The target is a transport-associated protein from Desulfocurvibacter africanus.

Target sequence: MARSARSDEEIKRDVVDQLYWDARVDASKVEVRVDGGRVRLTGALPSLLARRAAVMDTWDVAGVEHVEDAMNVIYPGGRDELTDDLLRENVLTALGWSPDLESETLDAQVQGGRVTILGMVNAFWKKALAEEIVKGLRGVLDVANHLAVVPLHDMLDRTIAESVEAALERNALLDPSGVTVEIHDGVVTLSGLADSPAAARLAYLAATYTPGVINVHNQLIVRPYR

Starting binder sequence: MRRYFSERSVKLILEQLDEPLTKEELRIRASLLVKAGFSEEDIREIIKEGYKVYEEDLDEDPSDIDEEEVDREVDEMIREAYKSYRKELRKR

The predicted pose of the binder on its target:
């Protein structure tokens, strides 16, 4: 009989292996449960980077259709050395070193290791960049990204949609035929089918870097494992 | 630093207010809007909307929101933001 779907045990094994080979993740700290292609991750990891890496590693496994992230970030060792005030200073320093961000329009508040990013940027990709920078910092347990995207120039939704569609067409690793692009007031919604989690991510990035975009909702569904 | 922002800029900010900020975070937002060169009228509109979202998140009965208290708190936040900005300018 031909294999048309992967067993939960096969998926679990591959998820555990993917985590094991990722140096950012201590796989022994992650518990994996699989039910019908739905994976639940529990456990405690030392950083948001490790937590996100574990989630992404899980999505990369064939047969995974949904990932539930129920892990915690528990900062080991130097936990009490980083007061909220010091963490805020580190956040602002990191954001200020980026040549792509205007530090005068950005600020942050920290409470209990939760960082709220505040201010304005003129492109959605800058909002995404700010979040990634902060998520990578020692002691950050959670990030709330409240940056407002205020583009320098108004662009018509039709122009934005055409640009997103063109970016999808230019990507050699992405088949755009299953992807529907909708724009409403600068907000991009991507829907339909993607051939893989990587294809869905590439589509998201194409929209993210398109001028005039203020937000991207990625509603692509990854095709089932064959 | 840009001194003028269009009505569209204010609209876009208002449309992106999707989660409540704390009072301290609203004070930070007010300071950033002053530094960015928004008019006092526009700053008031943005901060007042954010403060109402904050109170709705806290208050189990939103019909009890005291509009005069909101206006007073928002006025204080804006006053503090301009005071801080003018202090920073004098250091140069």
């Amino acid at each position: 009989m031909a294999r048309s779907a992967r067993s939960d045990e096969e998926i679990k094994r591959d998820v555990v292996d993917q985590l094991y080979w990722d140096a950012r993740v201590d796989a022994s700290k992650v518990e994996v449960r699989v039910d019908g292609g739905r994976v639940r991750l529990t456990g405690a990891l030392p950083s948001l980077l490790a937590r996100r890496a574990a989630v992404m590693d899980t999505w990369d496994v064939a047969g995974v259709e949904h990932v539930e992230d129920a892990m915690n970030v528990i900062y080991p060792g130097g936990r009490d050395e980083l007061t909220d005030d010091l963490l805020r200073e580190n956040v602002l320093t990191a954001l200020g070193w980026s040549p792509d961000l205007e530090s005068e329009t950005l600020d942050a508040q920290v409470q209990g290791g939760r960082v709220t990013i505040l201010g304005m940027v003129n492109a959605f990709w800058k909002k995404a960049l700010a979040e990634e920078i902060v998520k990578g910092l020692r002691g950050v347990l959670d990030v709330a990204n409240h940056l407002a995207v205020v583009p320098l120039h108004d662009m018509l939704d039709r122009t934005i949609a055409e640009s997103v569609e063109a970016a999808l067409e230019r990507n050699a690793l992405l088949d755009p035929s299953g992807v529907t692009v909708e724009i409403h007031d600068g907000v991009v919604t991507l829907s339909g089918l993607a051939d893989s989690p990587a294809a869905a991510r590439l589509a998201y990035l194409a929209a993210t870097y398109t001028p005039g975009v203020i937000n991207v909702h990625n509603q692509l569904i990854v095709r089932p494992y064959r | 630093m840009r001194r003028y922002f269009s009505e569209r800029s204010v609209k876009l900010i208002l449309e992106q207010l999707d989660e409540p900020l704390t009072k301290e975070e609203l004070r930070i937002r007010a300071s950033l809007l002053v530094k960015a060169g928004f008019s006092e009228e526009d700053i008031r509109e943005i901060i007042k909307e954010g403060y109402k979202v904050y109170e709705e998140d806290l208050d189990e009965d939103p019909s009890d929101i005291d509009e005069e208290e909101v206006d007073r708190e928002v006025d204080e936040m804006i006053r503090e933001a301009y005071k801080s900005y003018r202090k920073e300018l004098r250091k140069r």

All structures and effects described here are model predictions, and none has been tested by experiment.

The first variant, with the starting binder as its parent, has arginine in place of Met1, methionine in place of Arg8 and arginine in place of Glu25. Met1 has no lasting contact, Arg8 forms a salt bridge with target Asp154, and Glu25 lies against target Gln109, Thr116 and Leu118, hydrogen-bonding to the threonine. The variant ranks far lower, with no reliable binding mode. Losing the salt bridge or reversing the charge at 25 could each be responsible.

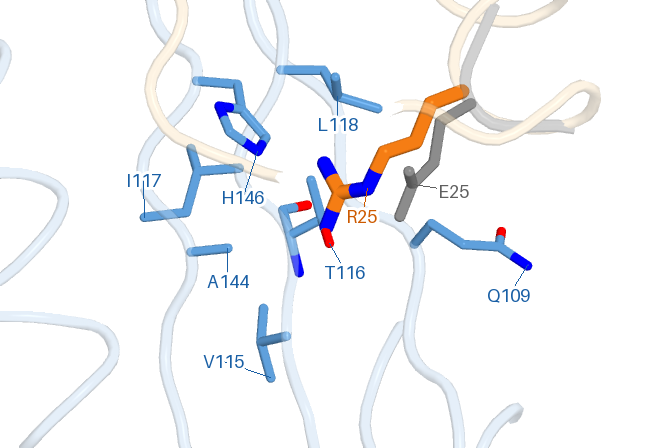
Arginine (orange) in place of Glu25 (gray), overlaid on the parent's pose, near target Gln109, Thr116 and Leu118 (blue). Throughout, dashed lines are the polar contacts of just the one model drawn; the discussion ignores those that don't recur across predictions.

The next variant puts proline in place of Ile28, glutamate in place of Arg29 and valine in place of Leu32, all in the binder's second helix. Ile28 and Leu32 cover a target patch around Asp107 and Leu118, while Arg29 hydrogen-bonds to the backbone of target His146. Predicted affinity is about the same, and the parent stays. Pro28 and Val32 still reach the patch and Glu29 bonds to the backbone of target Gly119, suggesting that compact side chains can fit here.

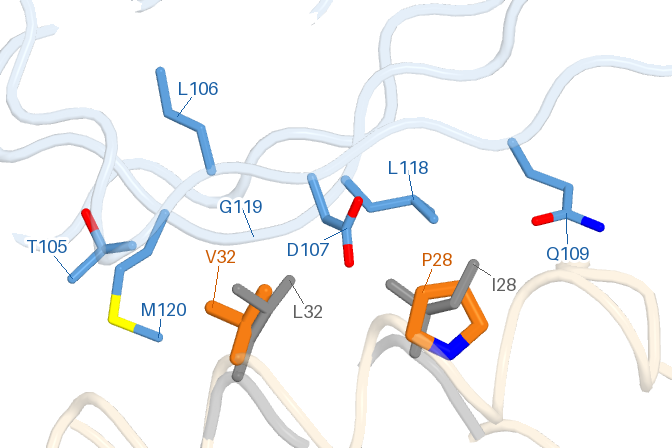
Valine in place of Leu32 and proline in place of Ile28, with target Thr105, Asp107 and Leu118.

Arginine goes in place of both Gln16 and Glu24, with glutamate in place of Lys35. Gln16 rests on target Ala148 and hydrogen-bonds to the backbone of target Val149; the other two only graze the target. Predicted affinity is much lower, and the model cannot place the binder with confidence. Gln16 is the likeliest loss, since arginine is a poor mimic of its shorter, neutral side chain.

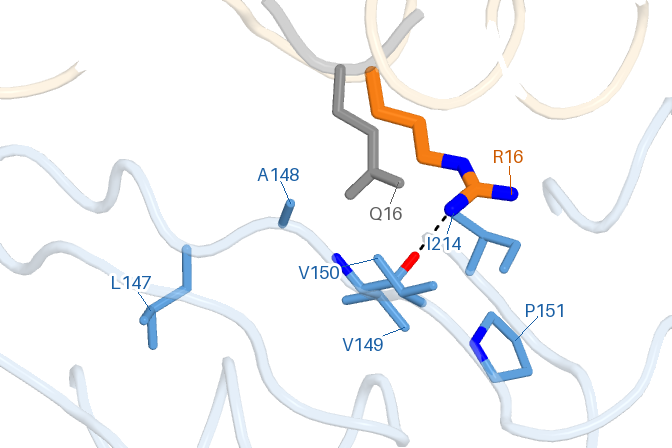
Arginine in place of Gln16, near target Ala148 and Val149.

Another variant has arginine in place of Lys11, valine in place of Ile13 and tyrosine in place of Ala36. Lys11 makes no consistent contact, Ile13 leans on target Val150, and Ala36 just reaches target Met120. This combination ranks higher and becomes the parent. Tyr36 spans target Thr105, Met120 and Val150 and hydrogen-bonds to the Val150 backbone, Arg11 pairs with target Asp185, and Val13 makes only light contact. The ring plausibly fills space that alanine leaves empty, although no replacement is tested alone.

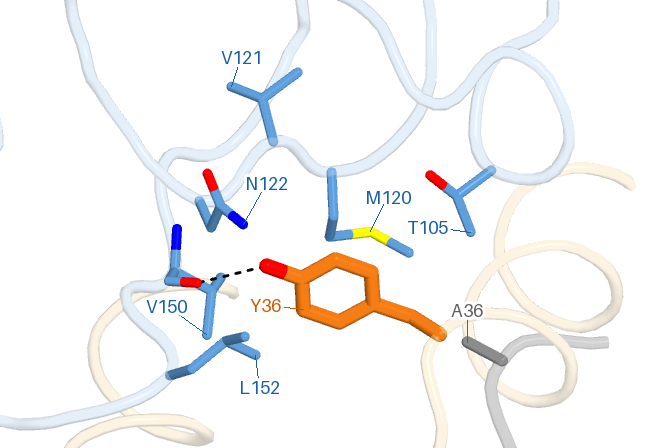
Tyrosine in place of Ala36, among target Thr105, Met120 and Val150.

Methionine in place of Leu12 comes with threonine in place of Leu17. Leu12 touches target Ile214, and Leu17 has no regular partner on the target. The pair is expected to reduce affinity and is not kept. Met12 still meets Ile214 and Thr17 remains unengaged, while the binder's Arg8 trades its salt bridge with target Asp154 for one with Asp157. The contacts offer no clear explanation.

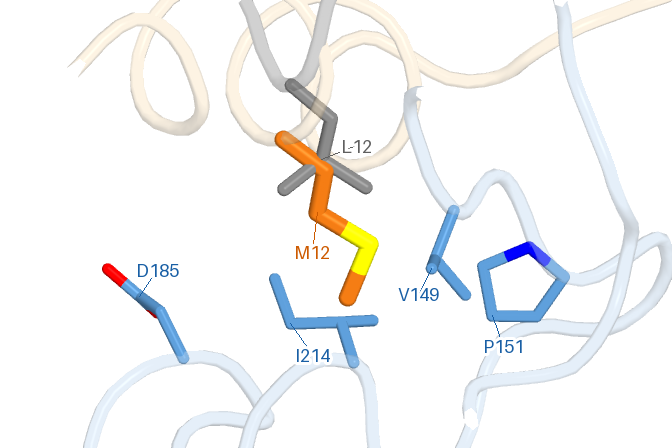
Methionine in place of Leu12, near target Asp185 and Ile214.

Next come valine in place of Arg11, leucine in place of Ile28 and tryptophan in place of Leu33. Arg11 pairs with target Asp185, Ile28 sits on target Asp107, Gln109 and Leu118, and Leu33 meets target Met120. The variant ranks far below the parent and yields no dependable complex. The large indole at 33 may crowd Met120, though the altered branching at 28 or the lost charge could contribute.

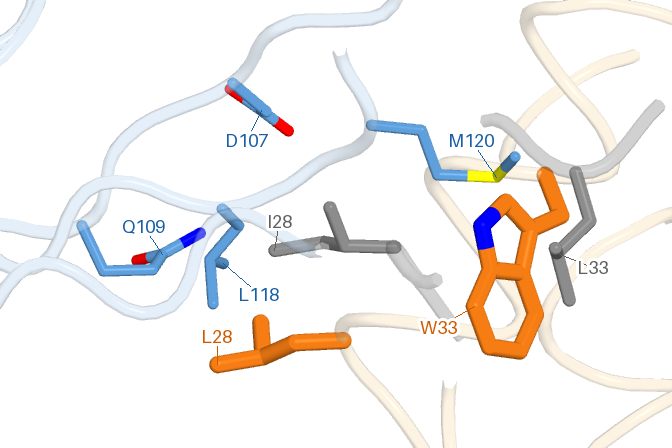
Leucine in place of Ile28 and tryptophan in place of Leu33, with target Asp107, Leu118 and Met120.

Glutamate in place of Arg8 is combined with phenylalanine in place of Arg11 and tryptophan in place of Leu32. Arg8 forms salt bridges with target Asp154 and Asp185, Arg11 shares Asp185, and Leu32 covers target Thr105, Leu106, Leu118 and Gly119. These replacements are expected to reduce affinity sharply, and no convincing pose emerges. Glu8 would face an acidic surface with the wrong charge, and Trp32 may be too bulky.

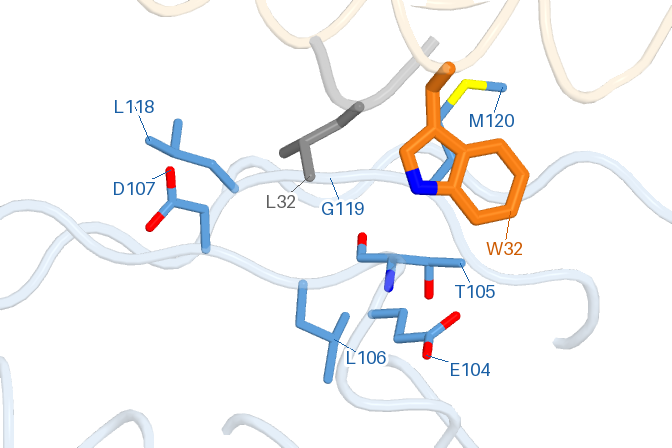
Tryptophan in place of Leu32, over target Thr105, Leu106 and Gly119.

The following variant carries arginine in place of Ser9, glutamate in place of Arg11 and alanine in place of Leu33. Ser9 brushes target Val150 and Pro151, Arg11 pairs with target Asp185, and Leu33 touches target Met120. It ranks level with the parent, which is retained. Arg9 rests on Val150, Ala33 still reaches Met120, and Glu11 makes no lasting contact. The salt bridge from position 11 therefore seems dispensable, unless new contacts compensate for it.

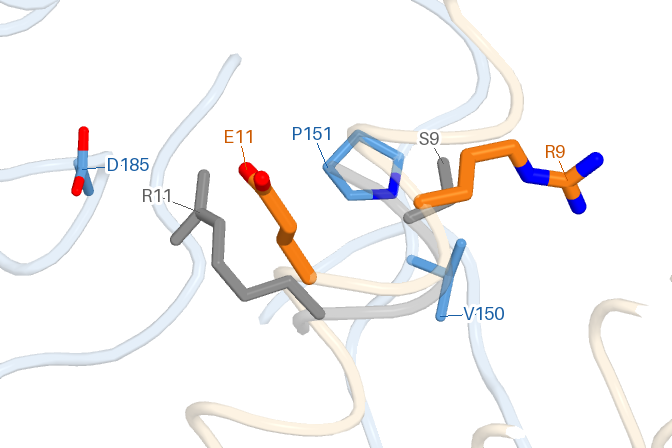
Arginine in place of Ser9 and glutamate in place of Arg11, near target Val150, Pro151 and Asp185.

Glutamine in place of Arg29 is paired with methionine in place of Leu32. In this parent Arg29 only skims target His146, while Leu32 lies on target Thr105, Leu106, Leu118 and Gly119. Predicted affinity is higher, and both replacements pass into the new parent. Gln29 settles against target Leu118 and Gly119 and hydrogen-bonds to the backbones of Gly119 and His146, and Met32 extends to target Met120. An amide that both donates and accepts hydrogen bonds probably suits this exposed backbone, and flexible methionine may follow the surface more closely.

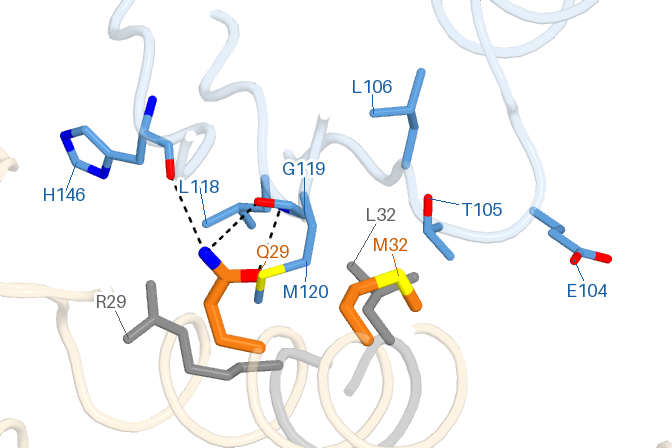
Methionine in place of Leu32 and glutamine in place of Arg29, with target Gly119, Met120 and His146.

Methionine then goes in place of Arg3, and leucine in place of Tyr36. Arg3 lies along target Leu152; Tyr36 contacts target Thr105, Met120, Val150 and Leu152 and bonds to the Val150 backbone. The variant ranks much lower. The binder shifts, Met3 only grazes Val150, and Leu36 keeps just Thr105 and Met120. Leucine lacks tyrosine's reach and hydroxyl, which likely accounts for much of the drop.

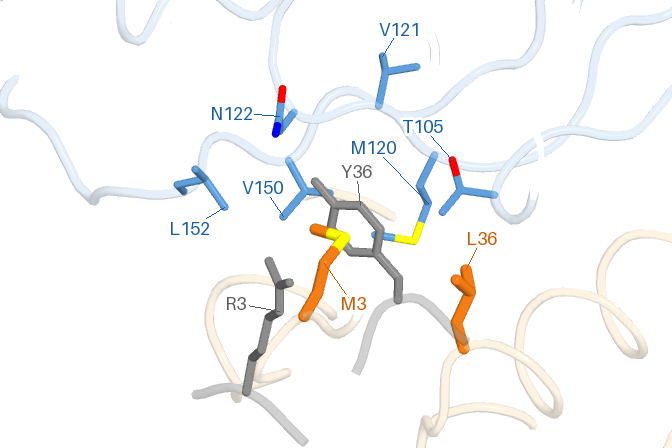
Leucine in place of Tyr36 and methionine in place of Arg3, near target Met120, Val150 and Leu152.

A further variant has glycine in place of Arg3, lysine in place of Leu12 and proline in place of Leu17. The old residues touch the target at Leu152, at Asp185 and Ile214, and at His146, respectively. Predicted affinity falls steeply. Gly3 and Pro17 lose their contacts, Lys12 keeps only Ile214, and the binder's Gln29 no longer bonds to His146. A charge beside hydrophobic Ile214 may be costly, and proline may reshape the loop between the first two helices.

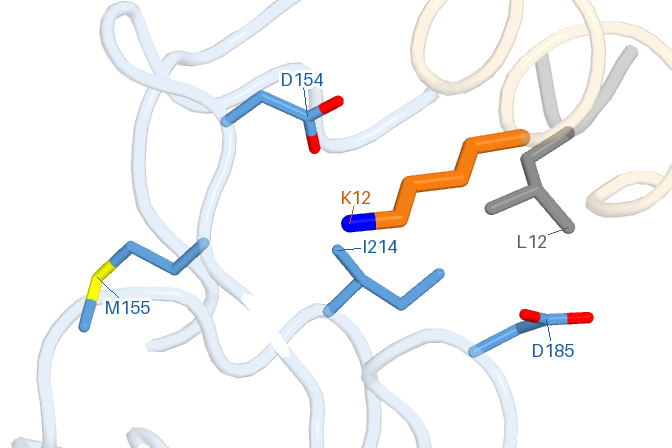
Lysine in place of Leu12, near target Asp185 and Ile214.

Lysine in place of Arg8, isoleucine in place of Val13 and aspartate in place of Glu25 are tried together. Arg8 bridges target Asp154 and Asp157 and bonds to the backbone of target Met155, Val13 makes only glancing contacts, and Glu25 lies on target Leu118 and hydrogen-bonds to target His146. Conservative as they are, the replacements rank far lower. In a shifted pose, Lys8 holds only Asp154, Ile13 presses on target Met120 and Val150, and Asp25 loses the His146 bond. Keeping the charge appears insufficient when reach and hydrogen-bonding geometry change.

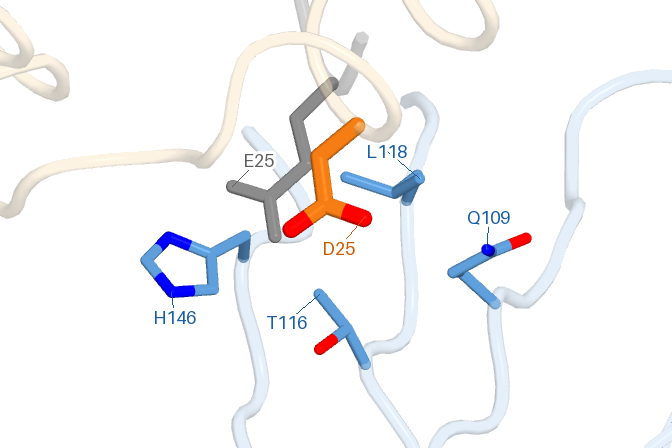
Aspartate in place of Glu25, with target Thr116, Leu118 and His146.

Alanine in place of Pro20 accompanies tryptophan in place of Ile28. Pro20 is in slight contact with target His146, and Ile28 covers target Asp107, Gln109 and Leu118. A large loss of affinity is predicted. Ala20 is out of contact, and although Trp28 hydrogen-bonds to Asp107, the binder's Glu25 and Gln29 both come off Leu118. The indole probably displaces its neighbors, costing more than the new bond returns.

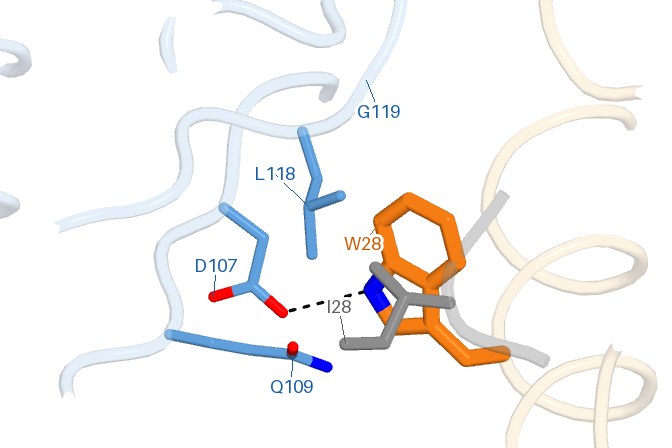
Tryptophan in place of Ile28, over target Asp107, Gln109 and Leu118.

With methionine in place of Val13 and isoleucine in place of Leu17, the next variant alters a light contact near target Met120, Ala148 and Val150 and a firmer one with target His146. It ranks far lower than the parent. Met13 rests on Ala148, Ile17 loses His146, and the binder's Gln29 gives up target Leu118 and its bond to His146. Extra length at 13 or different branching at 17 may disturb how the second helix sits.

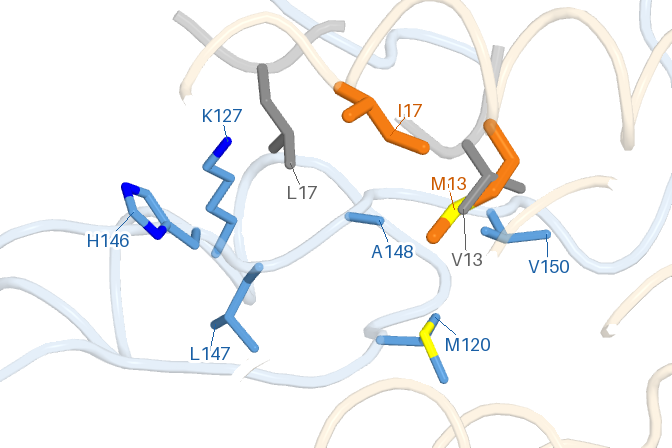
Methionine in place of Val13 and isoleucine in place of Leu17, near target His146, Ala148 and Val150.

Glutamate goes in place of Gln16, and lysine in place of both Leu17 and Glu25. Gln16 touches target Ala148, Val149 and Ile214 and bonds to the Val149 backbone, while Leu17 and Glu25 both engage target His146. Predicted affinity is far lower, and the binder's position is left uncertain. Glutamate lacks the amide's hydrogen-bond donor, and the lysines would bring positive charge to a site that has been accepting an acid and a hydrophobic group.

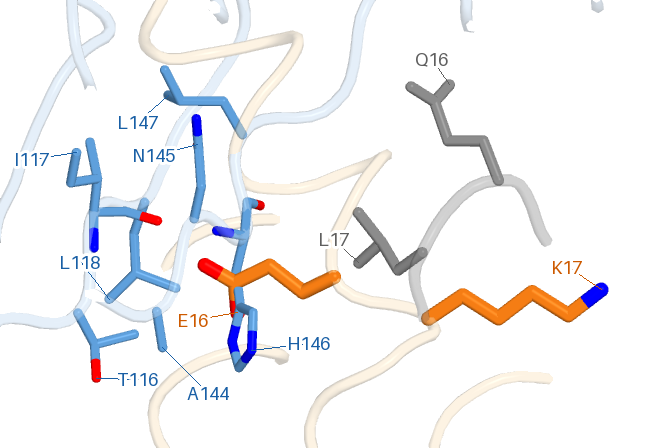
Glutamate in place of Gln16 and lysine in place of Leu17, overlaid on the parent's pose near target Leu118, His146 and Leu147.

Tyrosine in place of Ile28 is tested with valine in place of Phe38. Ile28 sits on target Asp107, Gln109 and Leu118, and Phe38 on target Val150. The pair is expected to reduce affinity greatly, and the model settles on no trustworthy arrangement. As with tryptophan, a ring may not fit at 28, and shrinking Phe38 could also loosen the binder's own core.

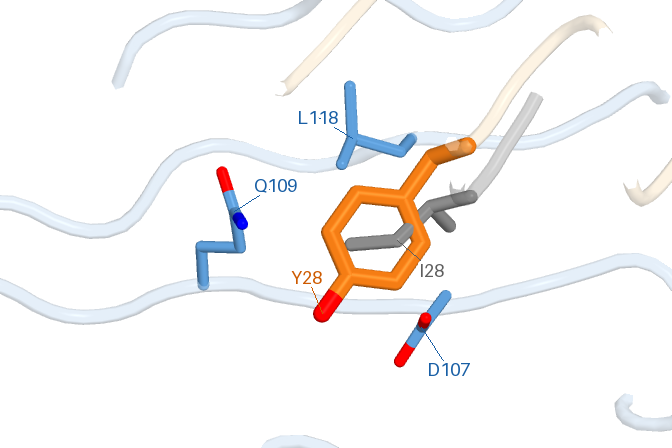
Tyrosine in place of Ile28, with target Asp107, Gln109 and Leu118.

Another variant combines histidine in place of Phe5, alanine in place of Pro20 and phenylalanine in place of Met32. Phe5 rests on target Val150, Pro20 brushes target His146, and Met32 covers target Thr105, Leu106, Gly119 and Met120. It ranks much lower. His5 only skims Val150, and Ala20 still brushes His146. Phe32 keeps methionine's partners and adds target Asp107, but the binder's Tyr36 loses its backbone hydrogen bond, so the rigid ring may be nudging the helix out of position.

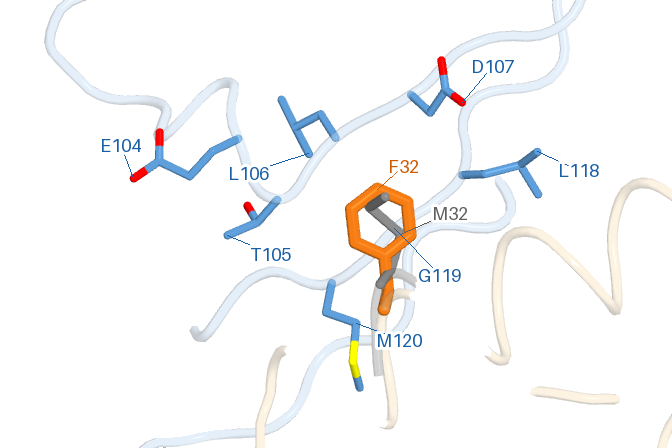
Phenylalanine in place of Met32, over target Thr105, Asp107 and Met120.

Threonine in place of Gln29 comes with tyrosine in place of Met32. Gln29 bonds to the backbones of target Gly119 and His146, and Met32 lies between target Thr105 and Met120. Predicted affinity is much lower. Thr29 makes no lasting contact, presumably being too short. Tyr32 bonds to the backbone of target Leu106 but leaves Gly119 and Met120, which again suggests that a ring fits poorly here.

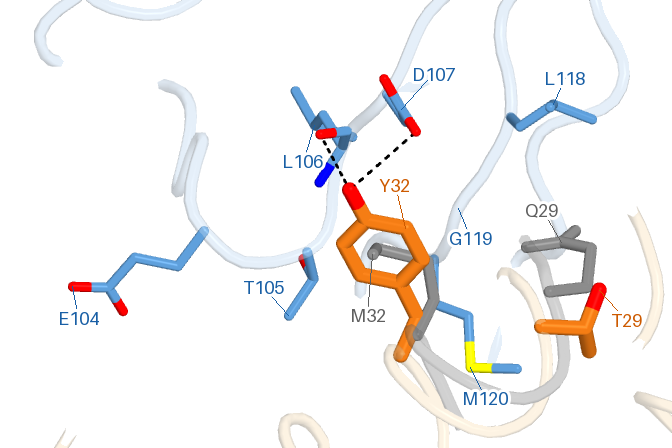
Tyrosine in place of Met32 and threonine in place of Gln29, near target Leu106, Gly119 and Met120.

The best design is the standing parent, which carries Arg11, Val13, Gln29, Met32 and Tyr36. It ranks far higher than the starting binder, and its interface is predicted with confidence.

Final binder sequence: MRRYFSERSVRLVLEQLDEPLTKEELRIQASMLVKYGFSEEDIREIIKEGYKVYEEDLDEDPSDIDEEEVDREVDEMIREAYKSYRKELRKR

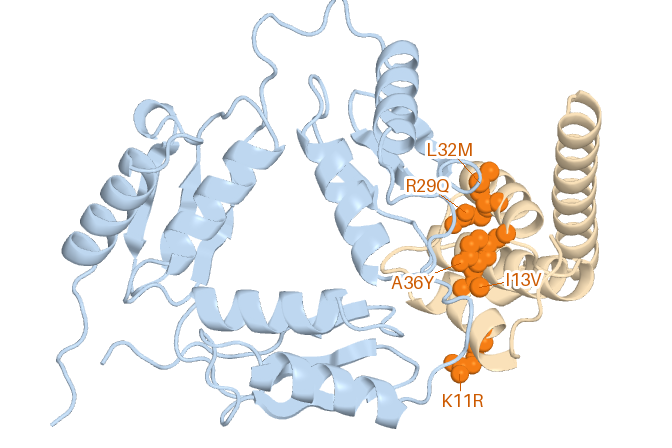
The final complex, with the target in pale blue, the binder in pale orange and side chains that differ from the start as orange spheres.

The predictions favor a binder whose second helix lies closely against the target around Thr105, Leu118 and Met120, with a compact side chain such as isoleucine at binder position 28 and flexible methionine at 32. Every variant with an aromatic ring at either position ranks far lower. A ring is favored at 36, where tyrosine covers target Met120 and Val150 and also bonds to the backbone. Glutamines at 16 and 29 supply further hydrogen bonds to the target's backbone, and glutamate at 25 reaches target His146.

Against the target's acidic Asp154 and Asp157, the predictions favor arginine at binder position 8, while the charge at 11 appears to matter less. They also favor keeping leucine at 12 and 17, phenylalanine at 5 and 38, and small side chains at 13. Positive charge at 25, charged residues at 16 and anything other than arginine at 8 appear only in variants with much lower predicted affinity. Because replacements are always made in groups, each of these preferences is an inference about a single position.